The target was archease from a candidate division NC10 bacterium; the sequence used may represent one domain of the protein. The site comprised a β-strand near the N-terminus, a neighbouring helix and surrounding residues. All structures and outcomes here were computational, with each verdict resting on a predicted interface rather than an assay.

Target sequence: MTVEISATGDTLPEAFVRIALALFATAVDPDTVEDADVREVRAHGSGAPALLRAWLQECLYVHEVEGFTCRGIEMVVFDAAPGAGGEKMRLHAILAGEEIDPARHRVRPIRNVLTADLVHDPAGPGPVSVRATLDV

Starting minibinder sequence: MEEILSVWLFLENGRFYALLRLRDPEGKIRVVAEPVPESSIPPEVLELVRSNNSRILDASQIREFLRRFFRR

Folding the sequences together gives this model.
Amino acid sequence: MTVEISATGDTLPEAFVRIALALFATAVDPDTVEDADVREVRAHGSGAPALLRAWLQECLYVHEVEGFTCRGIEMVVFDAAPGAGGEKMRLHAILAGEEIDPARHRVRPIRNVLTADLVHDPAGPGPVSVRATLDV
Amino acid sequence: MEEILSVWLFLENGRFYALLRLRDPEGKIRVVAEPVPESSIPPEVLELVRSNNSRILDASQIREFLRRFFRR
Repeated sequence: MTVEISATGDTLPEAFVRIALALFATAVDPDTVEDADVREVRAHGSGAPALLRAWLQECLYVHEVEGFTCRGIEMVVFDAAPGAGGEKMRLHAILAGEEIDPARHRVRPIRNVLTADLVHDPAGPGPVSVRATLDV
Repeated sequence: MEEILSVWLFLENGRFYALLRLRDPEGKIRVVAEPVPESSIPPEVLELVRSNNSRILDASQIREFLRRFFRR
């Protein structure tokens, strides 16, 4: 079974934060999550679609393997540099939330991130939209 | 026509966005984060979101939000 997640932001980092929050909201209702603890995530990729996939895969790892659910995200680093095959992109984020507590959280499992893409990627300024498909 | 199952409003960096869980007529779920204008937020909810940076809407608040959002 699949669930589509998507987000729009004024910048690429904003869109990345928002789609990750959509990922966590797929699994656990955001209103049941307290801001009691943090986790750090780092990711890199060759270009924005690859970085988006890596980002969501790291978020899923934190959720499924470390048993953490998130209600807020701070993108500390989001940058690009020239590389041998084009743009090398990386990010560093702080996830704010808490350890999953079965007494307070109803969890809908997420099994995998199937796809991750930029929906509209114009060369200029303007809103950025991203989309992913989750196996649930 | 998609059915709106839940709406959660956020304030981040001076901007509002909504996180929506939607179901299409075939039962498929989407979860979407979209910017929203301040004018589409019911006043009582707006104060709560400004205080706490986020708020989930109850059924009556969802109806008022939708009325404002689609009439802007």

In the starting design, the binder's third strand paired with the target strand from Glu4 to Thr8, while its second strand lay against the helix bearing Arg18, Leu21, Ala22 and Ala25. Each variant was made from, and compared with, the best design up to that point, termed the working design. All replacements were in the binder.

## Variant 1: A33F

A33F was predicted to hurt binding greatly. Ala33, in the third strand, had formed backbone hydrogen bonds with target Ser6 and Thr8 and packed against Ala7 and Arg18. Phenylalanine additionally reached target Leu21, but the Thr8 bond was lost, as were several contacts elsewhere. The ring was probably too bulky to fit without disturbing the strand pairing.

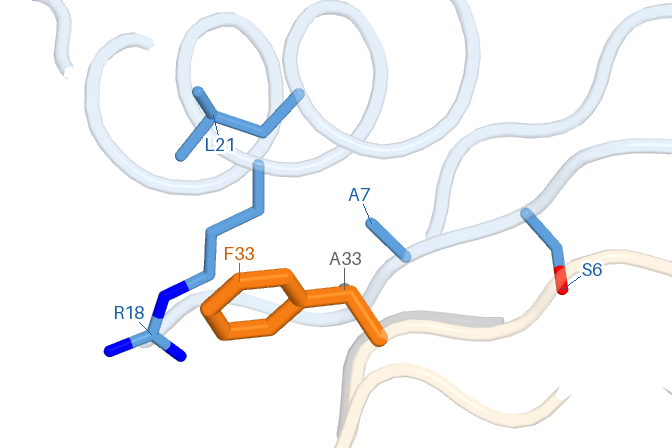
A33F beside target Ser6, Ala7, Arg18 and Leu21, with the old side chain in gray, the new one in orange and target residues in blue. Only one of the repeated predictions is pictured each time, with dashes for its possible hydrogen bonds; the text follows the consensus of the predictions, so the two can differ.

## Variant 2: P35I

As a result of P35I, predicted affinity fell. Pro35, further along the third strand, had rested on target Thr8, whereas isoleucine touched Gly9 and Arg18. Proline's rigid ring may have suited the end of the paired segment better.

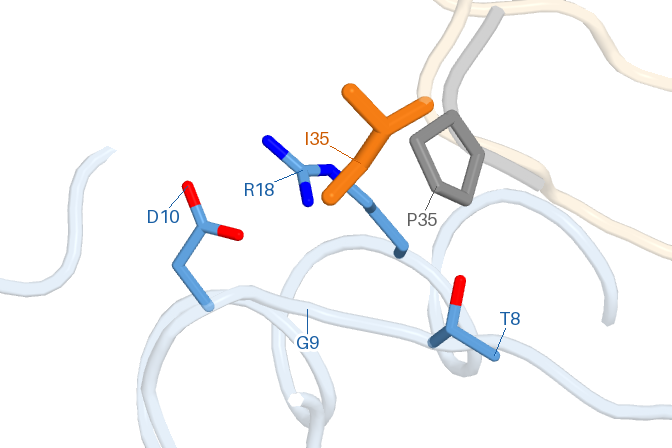
P35I with target Thr8, Gly9, Asp10 and Arg18.

## Variant 3: W8F+I56M+R72Q

W8F+I56M+R72Q seemed to enhance modelled affinity. Trp8, in the first strand, had contacted target Pro30, and Ile56, in the fourth, target Asp31; Phe8 and Met56 each contacted both. The terminal residue 72 made no steady contact in either form. Binder Phe10 gained packing on target Leu21, although some contacts were lost, including the salt bridge from binder Arg15 to target Glu14.

A smaller ring and a flexible methionine may have fitted this patch better, but no single replacement could be credited. This variant became the working design.

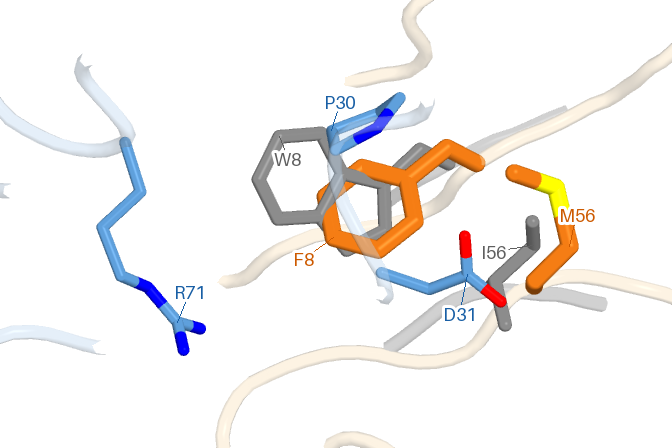
W8F and I56M with target Pro30, Asp31 and Arg71.

## Variant 4: I62L

I62L, when placed in the working design, left predicted binding about where it was. Neither isomer at this position in the binder's second helix steadily touched the target, and Ile62 was retained.

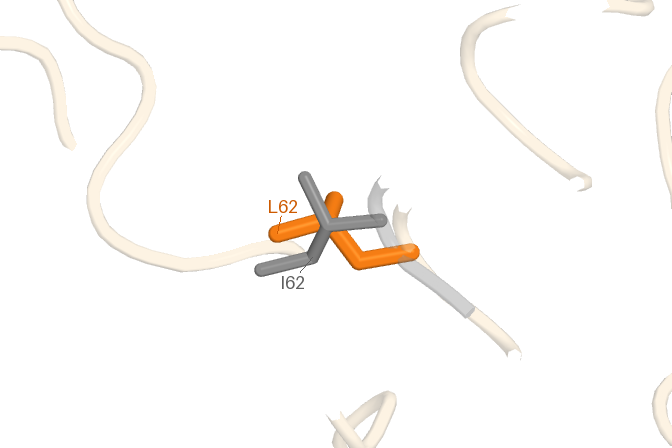
I62L, with no target residue near enough to be drawn.

## Variant 5: L19I

L19I did not appreciably change predicted binding. Leu19, in the second strand, had packed against target Ala22, Ala25 and Pro30; isoleucine met Leu21 and Ala25. Either aliphatic shape apparently suited this nonpolar helix face. Leucine was kept.

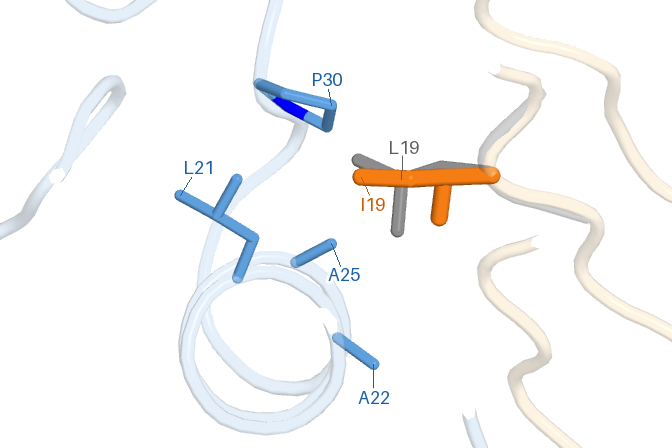
L19I with target Leu21, Ala22, Ala25 and Pro30.

## Variant 6: E34K

With E34K, much of the predicted affinity was lost. Glu34, in the third strand, had hydrogen-bonded to target Thr8, while lysine found no steady partner. Unlike a carboxylate, lysine's amino group cannot accept a hydrogen bond, and the reversed charge may also have been unfavourable.

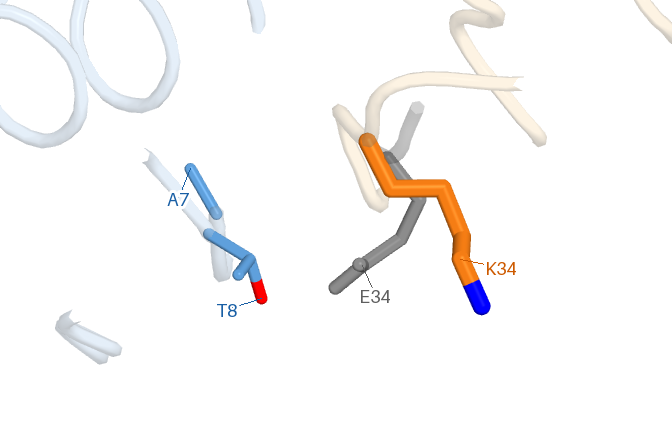
E34K with target Ala7 and Thr8.

## Variant 7: L19P

L19P appeared to diminish computed affinity sharply. Where Leu19 had covered target Ala22, Ala25 and Pro30, no contacts could be assigned, because the variant could not be placed reliably. Proline lacks an amide hydrogen and restricts the backbone, so it probably disrupted the binder's sheet.

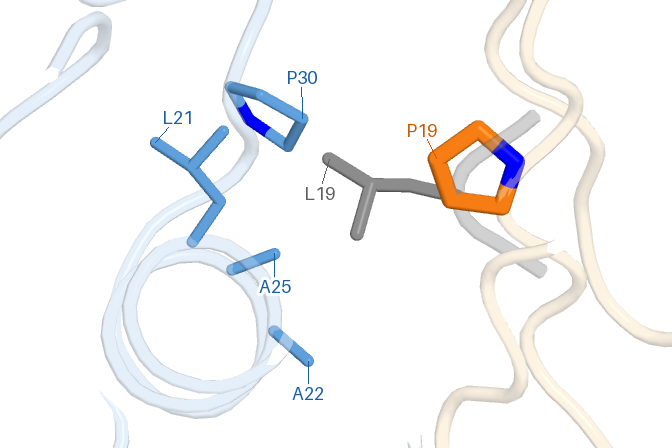
L19P, laid onto the earlier design's pose, with target Leu21, Ala22, Ala25 and Pro30.

## Variant 8: V31N

Introduced into the working design, V31N shifted predicted binding very unfavourably. Val31, in the third strand, had made backbone hydrogen bonds with target Glu4 and Ser6 while packing against Ala22 and Thr26. With asparagine, the position of the binder was uncertain. A polar amide with low strand propensity was probably a poor substitute for valine between the target's strand and helix.

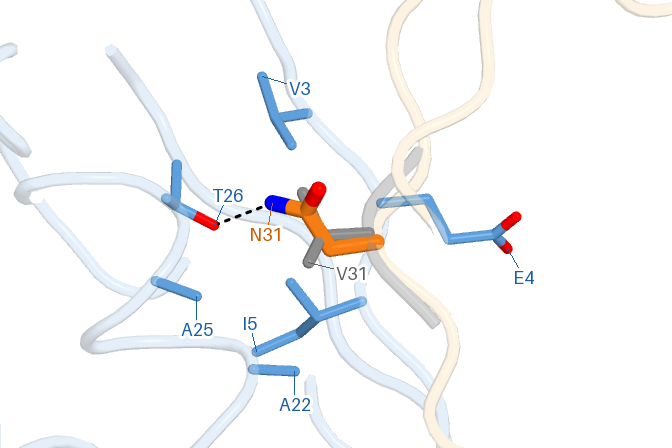
V31N with target Val3, Glu4, Ile5, Ala22, Ala25 and Thr26.

## Variant 9: E12D+R21E+K28F

E12D+R21E+K28F was predicted to hurt binding severely. Residue 12, in the first strand, kept its salt bridge with target Arg18, and residue 28, in the third, still only grazed target Thr2. In the second strand, Glu21 turned a like-charge approach to target Arg108 into a salt bridge, while binder Leu19 lost contact with target Ala25. These changes did not explain so large a decline, but a new salt bridge was evidently no guarantee of improvement.

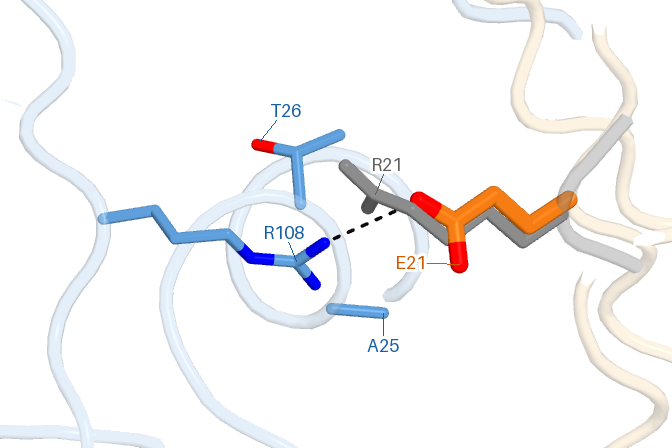
R21E with target Ala25, Thr26 and Arg108.

## Variant 10: F10Y+R21K+M56L

As a result of F10Y+R21K+M56L, modelled affinity dropped steeply. Tyr10, in the first strand, packed on target Leu21 as phenylalanine had. Lys21 stayed near the like-charged target Arg108 but no longer packed against it, and Leu56 kept target Asp31 while losing Pro30. Binder Val31 also lost target Thr26, although the Arg15 bridge to target Glu14 returned. Looser packing or the added hydroxyl may have contributed, but the cause was not isolated.

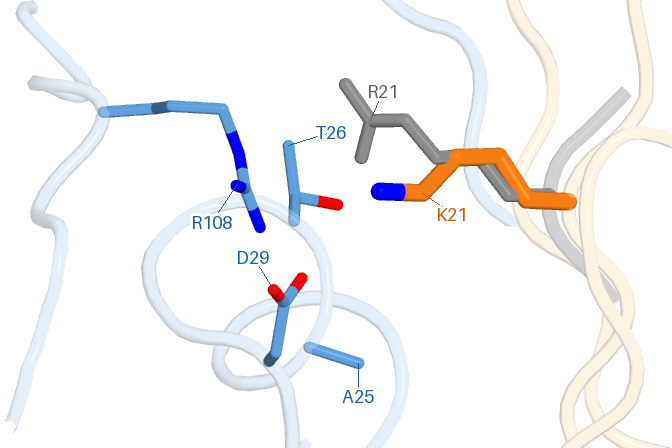
R21K with target Ala25, Thr26, Asp29 and Arg108.

## Variant 11: Y17V

Y17V seemed to enhance predicted affinity. Tyr17, in the second strand, had both packed against and hydrogen-bonded to target Arg18; valine kept only the packing. Binder Glu12 gained packing on Arg18, while like charges drew together (binder Glu12 with target Glu14, binder Arg15 with target Arg18). The compact, strand-favouring valine may have let the surfaces settle closer, outweighing these apparent costs. Y17V was carried into the working design.

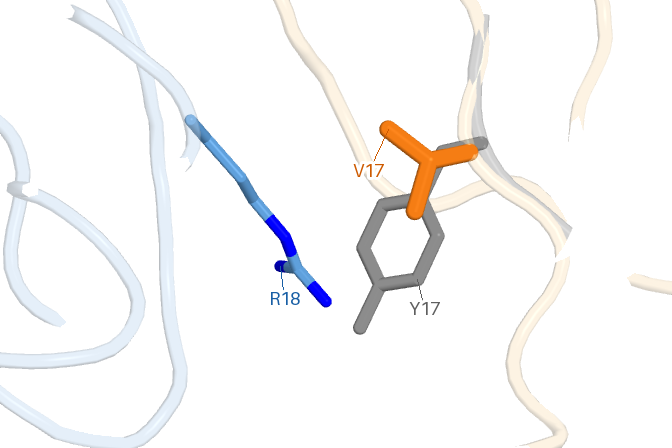
Y17V with target Arg18.

## Variant 12: R21W

R21W, when placed in the new working design, left computed binding essentially unchanged. Arg21 had lain against the like-charged target Arg108, whereas tryptophan packed on Ala25 and Pro30. Any benefit may have been offset, since binder Leu19 lost target Ala25 and binder Arg30 lost its salt bridge with target Glu4. Arg21 was retained.

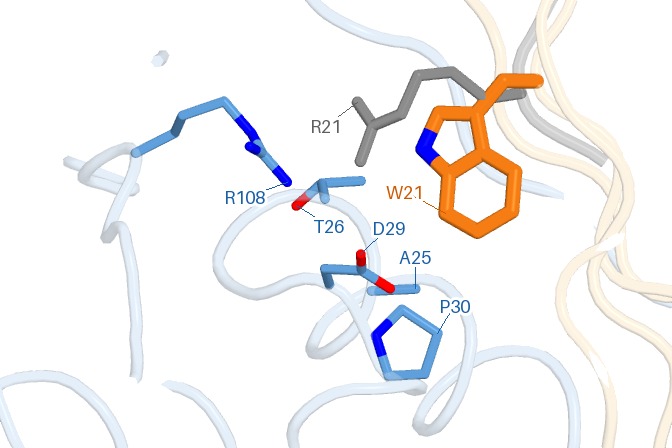
R21W with target Ala25, Thr26, Asp29, Pro30 and Arg108.

## Variant 13: I29E

I29E made little difference to predicted binding and was not adopted. Glutamate kept the backbone hydrogen bond between this third-strand position and target Glu4 but gave up isoleucine's packing on Val3. Binder Arg30 again lost its salt bridge. The backbone seemed to matter more here than the side chain.

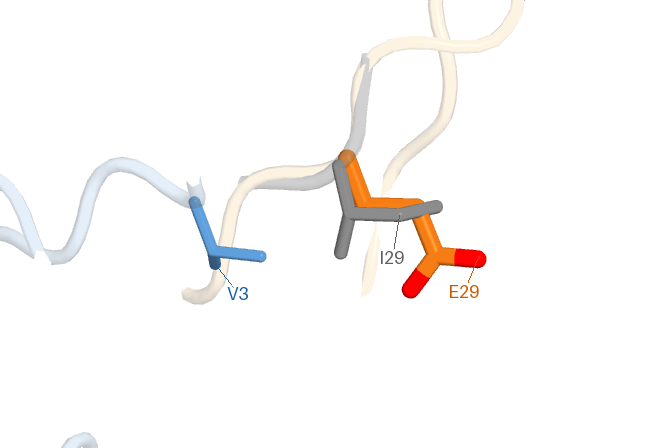
I29E with target Val3.

## Variant 14: R30K+A33V+D58N

With R30K+A33V+D58N, predicted affinity was neither clearly gained nor lost. Lys30, in the third strand, packed on target Glu4 without arginine's salt bridge. Val33 preserved the backbone bonds to target Ser6 and Thr8 and added Ala22 to its Arg18 contact, while binder Leu19, Val31 and Pro35 each lost some packing. Loop residue 58 had no steady target contact before or after. The working design stood.

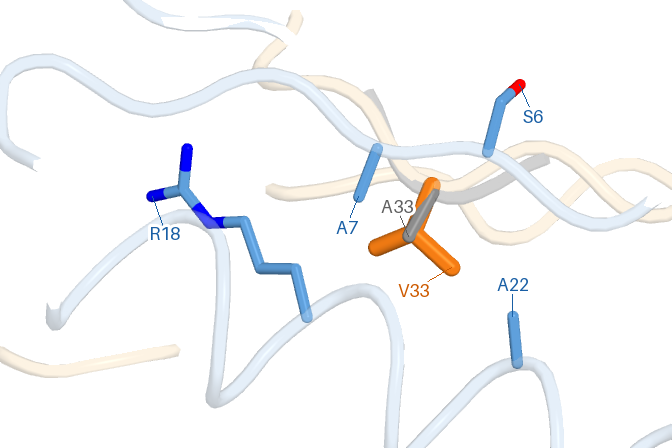
A33V with target Ser6, Ala7, Arg18 and Ala22.

## Variant 15: A33V

A33V alone seemed to leave modelled affinity intact. Valine again reached target Ala22, while binder Leu19 lost that residue and Val31 lost target Thr26, suggesting that packing was merely redistributed. Unlike phenylalanine, valine fitted without breaking the backbone bond to target Thr8. Ala33 was kept.

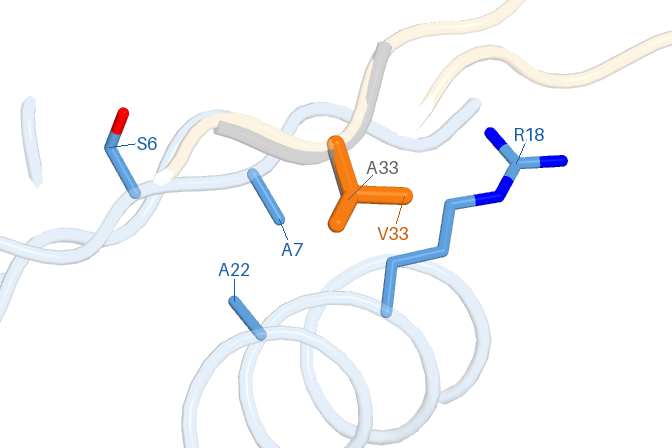
A33V with target Ser6, Ala7, Arg18 and Ala22.

## Variant 16: I29E+A33V+S40A

I29E+A33V+S40A left predicted binding near that of the working design and was not carried forward. Here Glu29 retained target Val3 and Glu4 and formed a salt bridge with Arg108, while binder Arg30 lost its bridge to Glu4. Val33 redistributed packing as before, and loop residue 40 had no steady target contact in either form. Gains and losses may have cancelled.

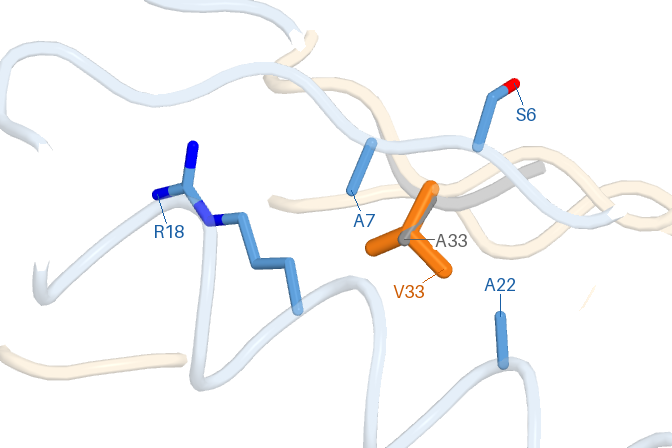
A33V with target Ser6, Ala7, Arg18 and Ala22.

## Variant 17: L19I

L19I, now alongside Val17, again did not appreciably alter predicted binding. Isoleucine exchanged target Ala22 for Leu21 and kept Ala25, while the salt bridge from binder Arg30 was lost. The helix face appeared to accept either isomer, and Leu19 remained.

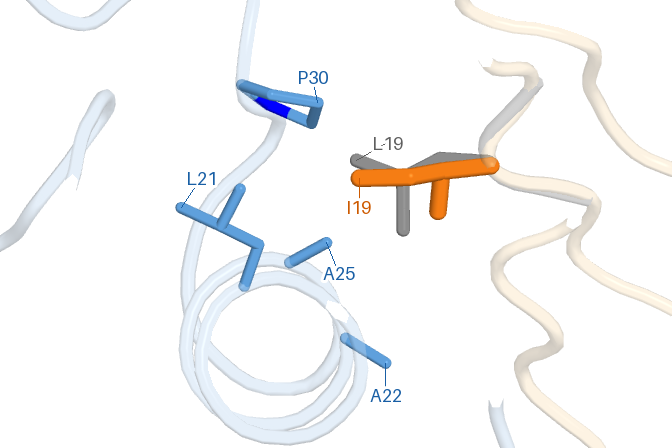
L19I with target Leu21, Ala22, Ala25 and Pro30.

## Variant 18: R21W+I29E+R30K

Following R21W+I29E+R30K, computed affinity was about the same. Trp21 left target Arg108 for Ala25 and Pro30, Glu29 formed a salt bridge with Arg108, and Lys30 touched Glu4 without one. Binder Met56 lost target Pro30, possibly displaced by the indole, and Val31 lost target Thr26. The replacements were not kept.

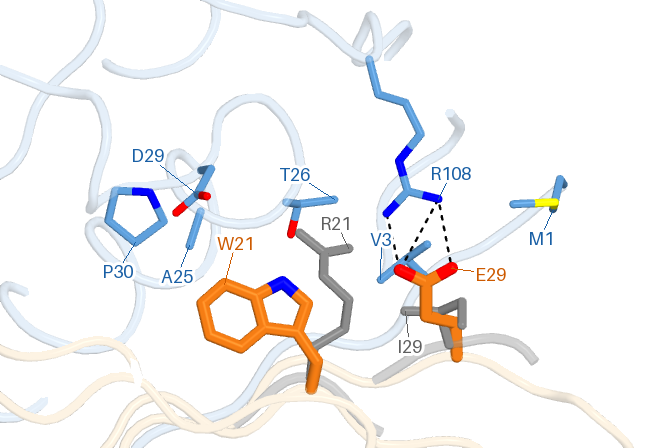
I29E and R21W with target Met1, Val3, Ala25, Thr26, Asp29, Pro30 and Arg108.

## Variant 19: M1E+R21W+R30K

M1E+R21W+R30K appeared to leave predicted affinity intact. Neither residue at the binder's N-terminus steadily touched the target, and Lys30 this time maintained the salt bridge with target Glu4. Trp21 again covered target Ala25 and Pro30, which binder Leu19 and Met56 respectively lost, suggesting competition for the same surface. The working design was unchanged.

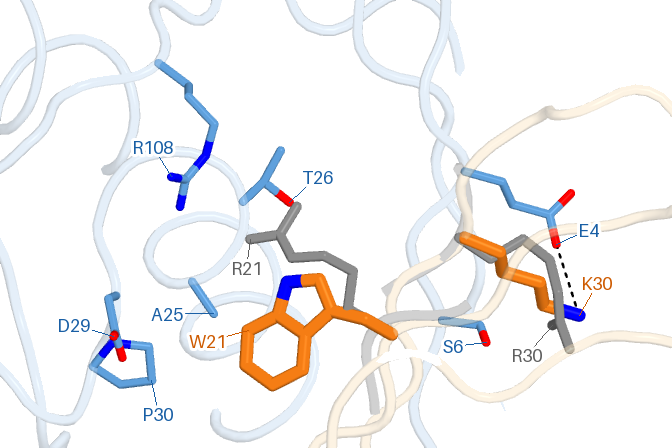
R21W and R30K with target Glu4, Ser6, Ala25, Thr26, Asp29, Pro30 and Arg108.

## Final design and target preferences

The best design was variant 11, which carried W8F+Y17V+I56M+R72Q. Its interface was modelled with confidence, and it was predicted to bind far better than the starting design.

Final sequence: MEEILSVFLFLENGRFVALLRLRDPEGKIRVVAEPVPESSIPPEVLELVRSNNSRMLDASQIREFLRRFFRQ

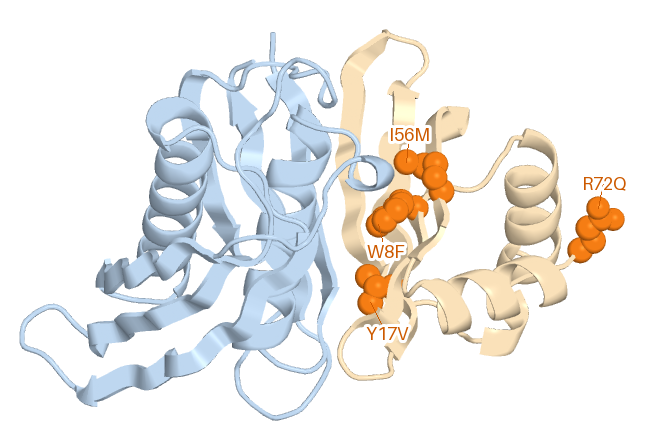
The whole final complex, with the target in pale blue, the binder in pale orange and side chains that differ from the start as orange spheres.

The predictions favoured a binder strand paired through positions 29, 31 and 33 with target Glu4, Ser6 and Thr8. Along it they favoured a nonpolar valine at 31, a small alanine or valine at 33, and glutamate at 34 and proline at 35 beside target Thr8. Against the target helix, they favoured valine over tyrosine at binder position 17 and leucine or isoleucine at 19. Binder Phe8 and Met56 covered target Pro30 and Asp31, although their support came only from a combined replacement.

Binder positions 21, 29 and 30 accepted some substitutions without predicted gain, and new salt bridges to target Arg108 never accompanied an improvement. The predictions argued against a bulky ring at 33, asparagine at 31, lysine at 34, proline at 19 and, less strongly, isoleucine at 35. Overall, they favoured intact strand pairing and compact nonpolar packing over simply adding contacts.